Q: The starting design is a nanobody against the bacterial molybdenum-pterin-binding protein MopA, possibly a single domain of it.

Target sequence: MDIKFELRYKIWLDRNGKAFGDGPLELLKNIEKNGSLSKAAKEMNMSYSQAWNLLNTIEKRLGIKLVVSKAGGENGGGSEVTDEAKALMKKYEEFREKVDNSLCSIFNEIFN

Starting nanobody: QVQLVESGGGLVQAGGSLRLSCAASERLDDFKAMGWFRQAPGKEREFVAAIGMVTEITDYADSVKGRFTISRDNNKNTISLQMNSLKPEDTAVYYCAAKTGYGYVNWNSRYDHWGQGTQVTVSS

A model of the two together, with the target as the first chain:
């Protein structure tokens, strides 16, 4: 073939609807980095409401809490990613890396 | 701003070996993957090797399989490319690259950070 393609794909985990994927992963990583849902949302060009609704929806579908409020001290409060969320994030990252490698290998075999 | 700095290039006789290194200004865990690409004069930049930052799964271009090995050193915050059994056709500028998003590790369009390159010249 003299037509060149670039592989694009989307993948997510389903549990009564989309329950986890690249978007939720990135939001949680940004919360972990910034300690704040508001700052994480801003980095992703999301409103606070959009980010909160995403988390609330996926928490209901998963049946676990992903983010909790961090009690404020002298430096104020914030947001903290739960241990359950960190475990899911780690598994999703490993899954996602392996899928990416496999799909690219299959694509190259067939289209190159 | 992410900085990637290659080292270890040079002139070597055919059949010889070189080891390239790439130092990153950020932690390697901040990337999804890192890799090596190369470009010979008048040719398109081509994939050489990549390593995933999560499980360290590796991938190689067919032309270098069995001869080149990509590896990671978290203590030095570097990746390396061991190049053995070098051939004149391996002559190129070798670039270190890193990606922060998911996507095809073998295409340069998926890599958002690049080094300046290091010249590798293999004489016959």

With each chain numbered sequentially, how does the binder sit?

A: All structures and binding effects here are predictions from computer models, not measurements. The binder's CDR2 lies along a target helix, with V54, T55 and I57 covering the stretch from E93 to N101. In CDR3, Y102 rests against the target's D22, L25 and R96, and Y104 against C104 and F107, while W107, S109 and R110 meet E6 in a target loop. From CDR1, K32 forms a salt bridge with the target's E93.

Q: What happens in the first trial, Y102->D in CDR3?

A: Predicted affinity decreases. Tyrosine lies against the target's D22, L25 and R96, whereas the aspartate variant cannot be placed reliably. Trading a broad ring for a short acid near D22 probably sacrifices surface and adds repulsion. The starting design remains the running best.

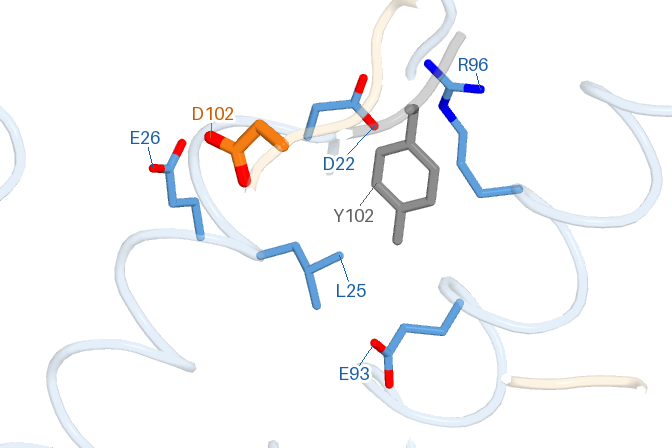
Y102->D is overlaid on the earlier pose near D22, L25 and R96, with the old side chain gray, the new one orange and target residues blue. These views use one predicted model apiece and draw its polar contacts as dashes; the description keeps to bonds found in a majority of the models.

Q: And Y102->F?

A: Computed binding goes up, making this the running best. Phenylalanine keeps tyrosine's partners and adds the target's E93. The site seems to suit a ring lying against L25 and the carbon stems of charged residues, with no need for a hydroxyl.

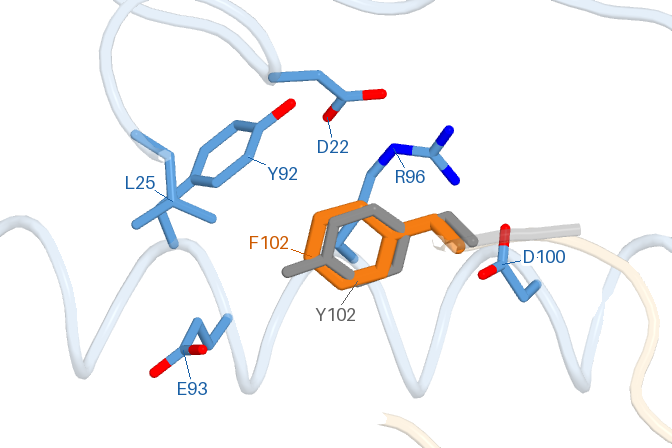
Y102->F is shown among the target's D22, L25, E93 and R96.

Q: What does G52->F do in CDR2?

A: The modelled interface improves, and the mutation is carried forward. Glycine only grazes the target's E97, but phenylalanine spans E97, D100 and N101. Filling that space apparently outweighs losing the binder's K32 salt bridge to E93 and its V54 contact with E94.

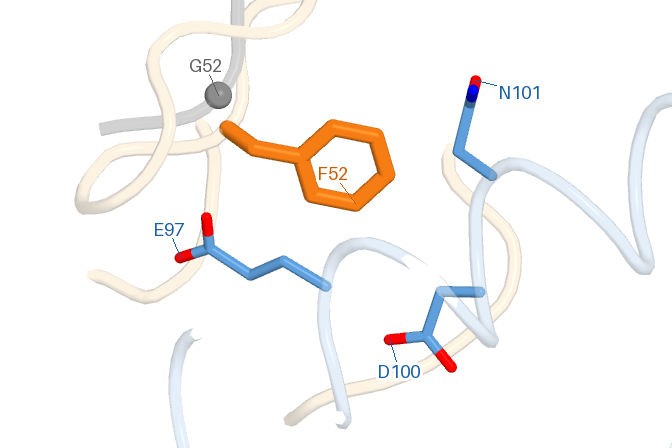
G52->F is shown beside the target's E97, D100 and N101.

Q: How does T55->Y fare, also in CDR2?

A: Computed binding goes down sharply, so T55 stays. Threonine nestles against the target's E94 and E97, hydrogen-bonding to E97 through both backbone and side chain. Tyrosine yields no dependable pose, perhaps because its bulk cannot fit that close, polar arrangement.

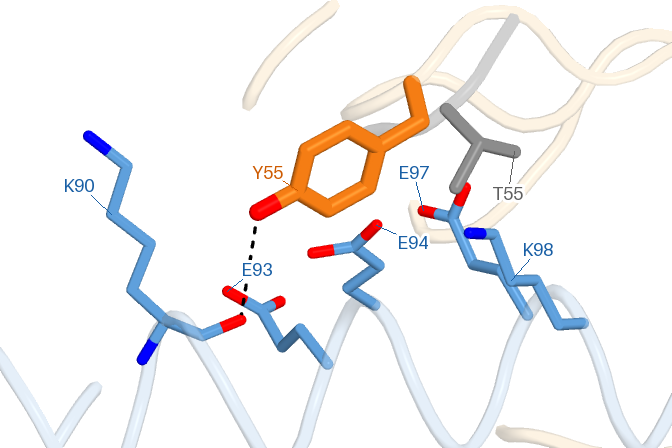
T55->Y is shown near the target's E93, E94, E97 and K98.

Q: What about W107->Y in CDR3?

A: Predicted affinity increases, and Y107 joins the running best. Tryptophan leans on the target's E6. Tyrosine keeps that contact, reaches L7 and hydrogen-bonds to its backbone, although the binder's Y104 loses touch with L7. A smaller ring with a hydroxyl may better suit this loop's available backbone.

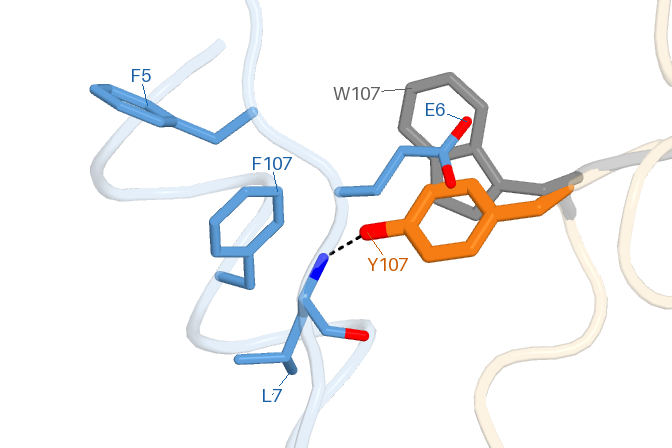
W107->Y is shown by the target's F5, E6 and L7.

Q: Back in CDR2, what follows from F52->L?

A: The modelled interface deteriorates greatly, and F52 is retained. Leucine touches the target's E97 but gives up D100 and N101, while the binder's V54 regains E94. Hydrophobicity alone seems insufficient without the ring's reach.

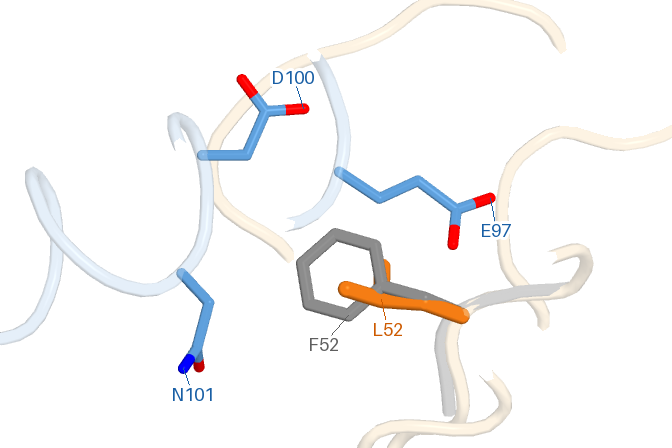
F52->L is shown alongside the target's E97, D100 and N101.

Q: And F52->N?

A: There is a large decrease in predicted affinity, so the running best stands. The model finds no trustworthy placement for this variant. Although the target's E97, D100 and N101 are polar, a small amide probably cannot replace the flat surface that phenylalanine lays across them.

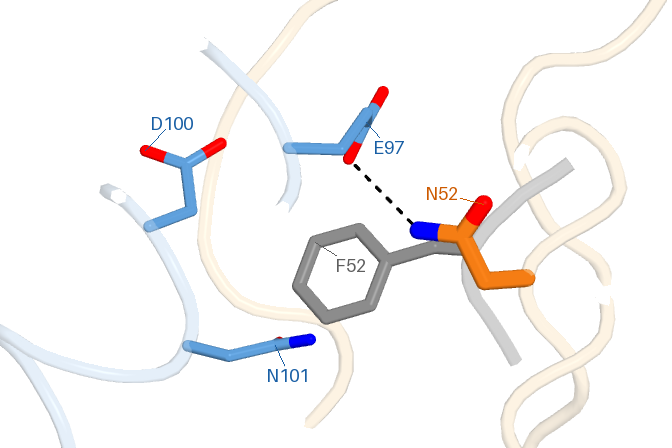
F52->N is shown with the target's E97, D100 and N101.

Q: What comes of L28->I in CDR1 together with Y104->F in CDR3?

A: Computed binding goes up, and both mutations are carried forward. Neither residue at 28 has a lasting target contact. At 104, tyrosine touches the target's C104 and F107 and hydrogen-bonds to N108. Phenylalanine gives up that bond but adds L7, Y9, D100 and L103, a mostly hydrophobic setting.

Elsewhere, the binder's K32 is no longer near the like-charged K29, and its Y107 stops resting against L7. Because the mutations come together, neither can take the credit alone.

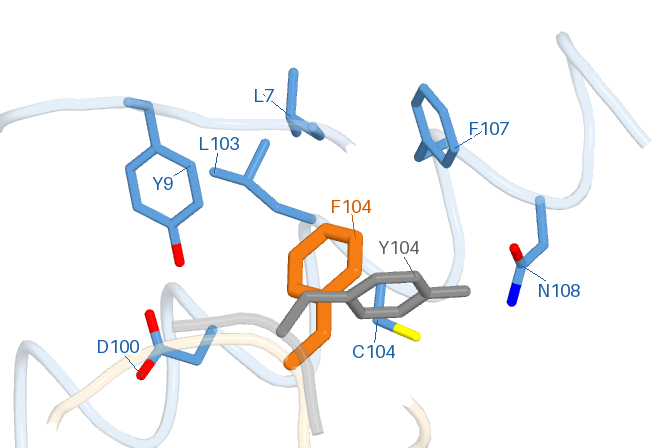
Y104->F is shown among the target's L7, Y9, L103, C104, F107 and N108.

Q: How does V54->N in CDR2 compare?

A: Predicted affinity decreases, and valine stays. Asparagine preserves the contact and backbone hydrogen bond with the target's E97 but loses E93, and the binder's K32 again approaches the target's K29. Valine's branched, nonpolar shape may fit the glutamate stems better.

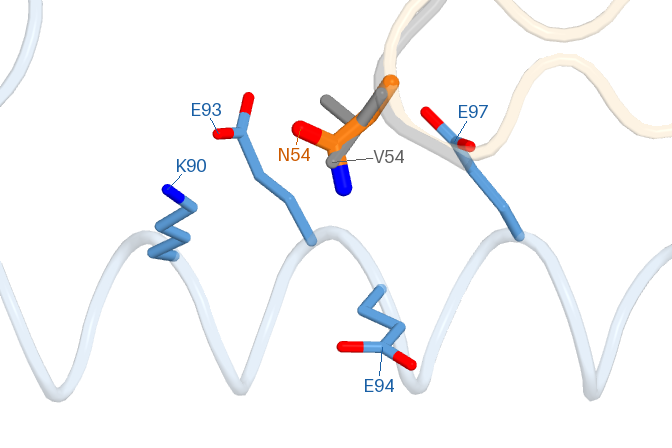
V54->N is shown near the target's E93, E94 and E97.

Q: What is the effect of G103->T in CDR3?

A: The modelled interface deteriorates substantially, so the mutation is dropped. The backbone hydrogen bond to the target's D100 survives, and the binder's S109 gains one to E6, but neighboring F104 loses the target's F107. A side chain here may disturb a loop shape that glycine permits.

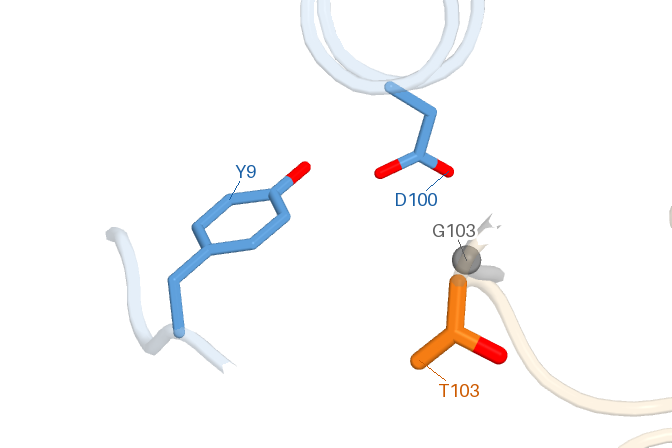
G103->T is shown next to the target's Y9 and D100.

Q: And G103->L?

A: Computed binding goes down steeply, leaving G103 in place. Leucine keeps the D100 bond and adds contact with the target's Y9, yet the binder's F104 again loses F107, and its K32 nears the target's K29. Both replacements suggest that this spot needs glycine's small size or backbone freedom.

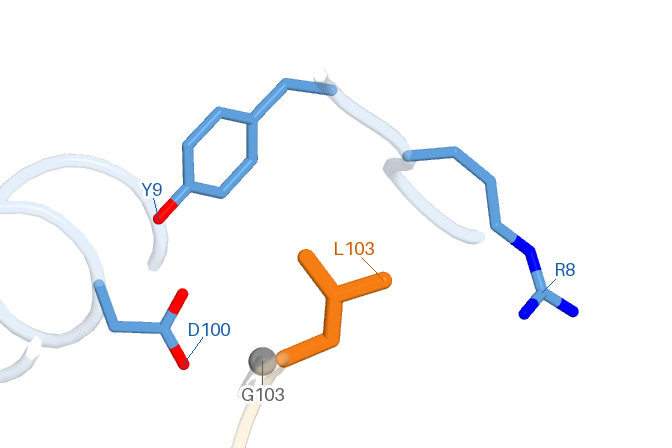
G103->L is shown by the target's R8, Y9 and D100.

Q: What does D59->E do in CDR2?

A: Predicted affinity is essentially unchanged, and the running best keeps D59. Aspartate brushes the target's N101, and the longer glutamate brushes C104 as well. Such faint contacts with the same charge probably contribute little.

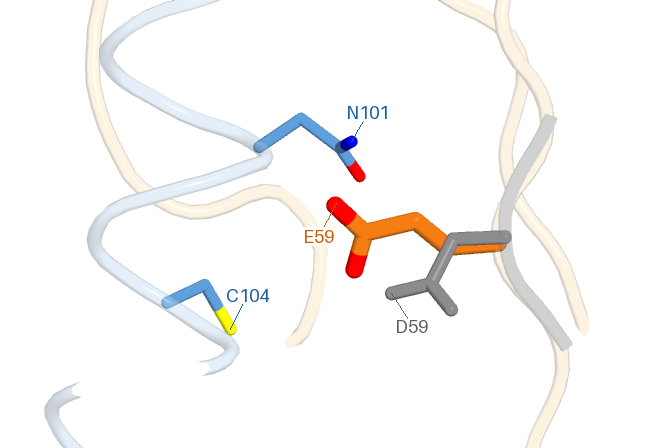
D59->E is shown near the target's N101 and C104.

Q: How does F52->S turn out?

A: The modelled interface deteriorates markedly, so phenylalanine stays. Serine only skims the target's E97 and misses D100 and N101. The binder's V54 and T55 lose their backbone hydrogen bonds to E97, and T55 loses E94, though F102 picks up E97. The ring at 52 may therefore help seat the rest of CDR2.

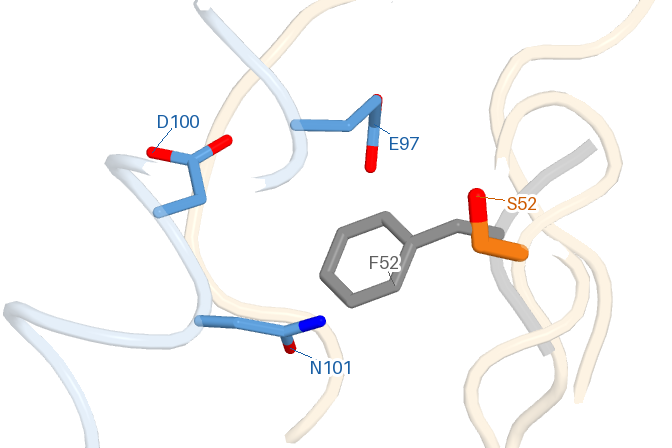
F52->S is shown beside the target's E97, D100 and N101.

Q: What about F102->W in CDR3?

A: Computed binding holds about level, and F102 is kept. Tryptophan retains the target's D22, L25 and R96 and swaps E93 for E97. The binder's G103 loses its bond to D100, and F104 loses Y9. The larger ring seems to be accommodated without net benefit.

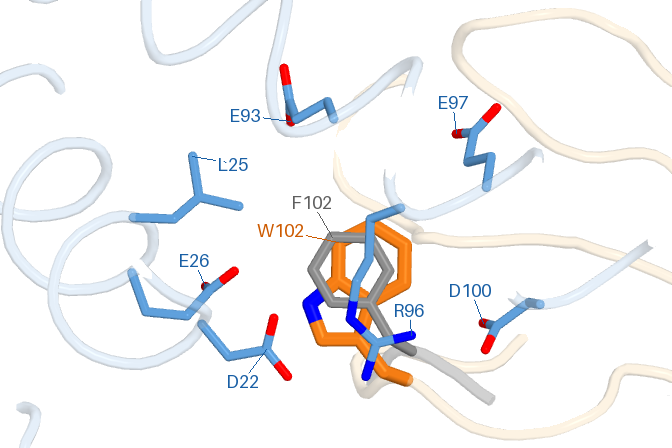
F102->W is shown among the target's D22, L25, E93, R96 and E97.

Q: What happens with R110->G in CDR3?

A: Predicted affinity decreases greatly, so R110 remains. In the running best, arginine lies against the target's R8 despite their shared charge. Glycine has no stable contact, and the binder shifts: its F102 loses D22, E93 and R96, while its K32 gains a salt bridge to D100 but approaches the like-charged R96. Arginine may help hold CDR3 in position, which could matter more than the repulsion.

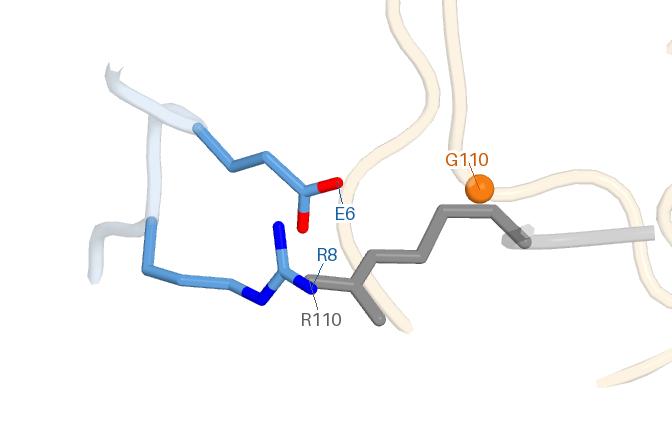
R110->G is shown near the target's E6 and R8.

Q: And F104->V in CDR3?

A: The modelled interface is about as good as before, and the running best is unchanged. Valine keeps only the target's C104, losing L7, Y9, D100, L103 and F107. The binder's Y107 regains L7 and its S109 hydrogen-bonds to E6, which may compensate, but the contacts do not fully explain so little change.

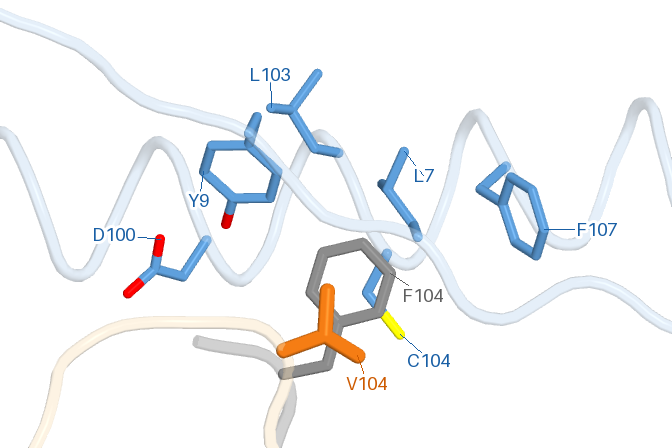
F104->V is shown among the target's L7, Y9, L103, C104 and F107.

Q: Which design is best overall?

A: It combines L28->I, G52->F, Y102->F, Y104->F and W107->Y. Its predicted affinity is far higher than the starting design's, with moderate confidence in the modelled interface.

Final nanobody: QVQLVESGGGLVQAGGSLRLSCAASERIDDFKAMGWFRQAPGKEREFVAAIFMVTEITDYADSVKGRFTISRDNNKNTISLQMNSLKPEDTAVYYCAAKTGFGFVNYNSRYDHWGQGTQVTVSS

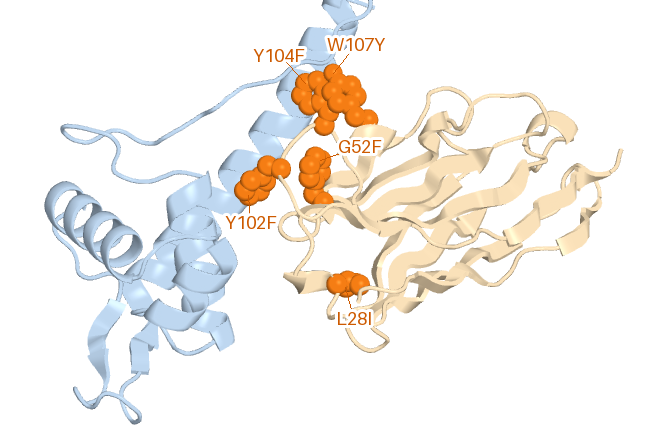
The final complex has the target in pale blue and the binder in pale orange, with side chains that differ from the start as orange spheres.

Q: What does this target want from a binder?

A: The predictions favor aromatic rings laid across its charged helical surface: phenylalanine at binder position 52 over E97, D100 and N101, and phenylalanine or tryptophan at 102 against D22, L25 and R96. They also favor compact V54 and T55 hydrogen-bonding to the target's E97, glycine at 103 bonding to D100, tyrosine at 107 reaching the L7 backbone, and arginine at 110 beside R8. The binder's F104 occupies a hydrophobic patch around the target's C104, although valine does about as well.

The changes to avoid, by these predictions, are smaller nonaromatic residues at 52, asparagine at 54, a bulky ring at 55, aspartate at 102, added bulk at 103 and removal of the side chain at 110.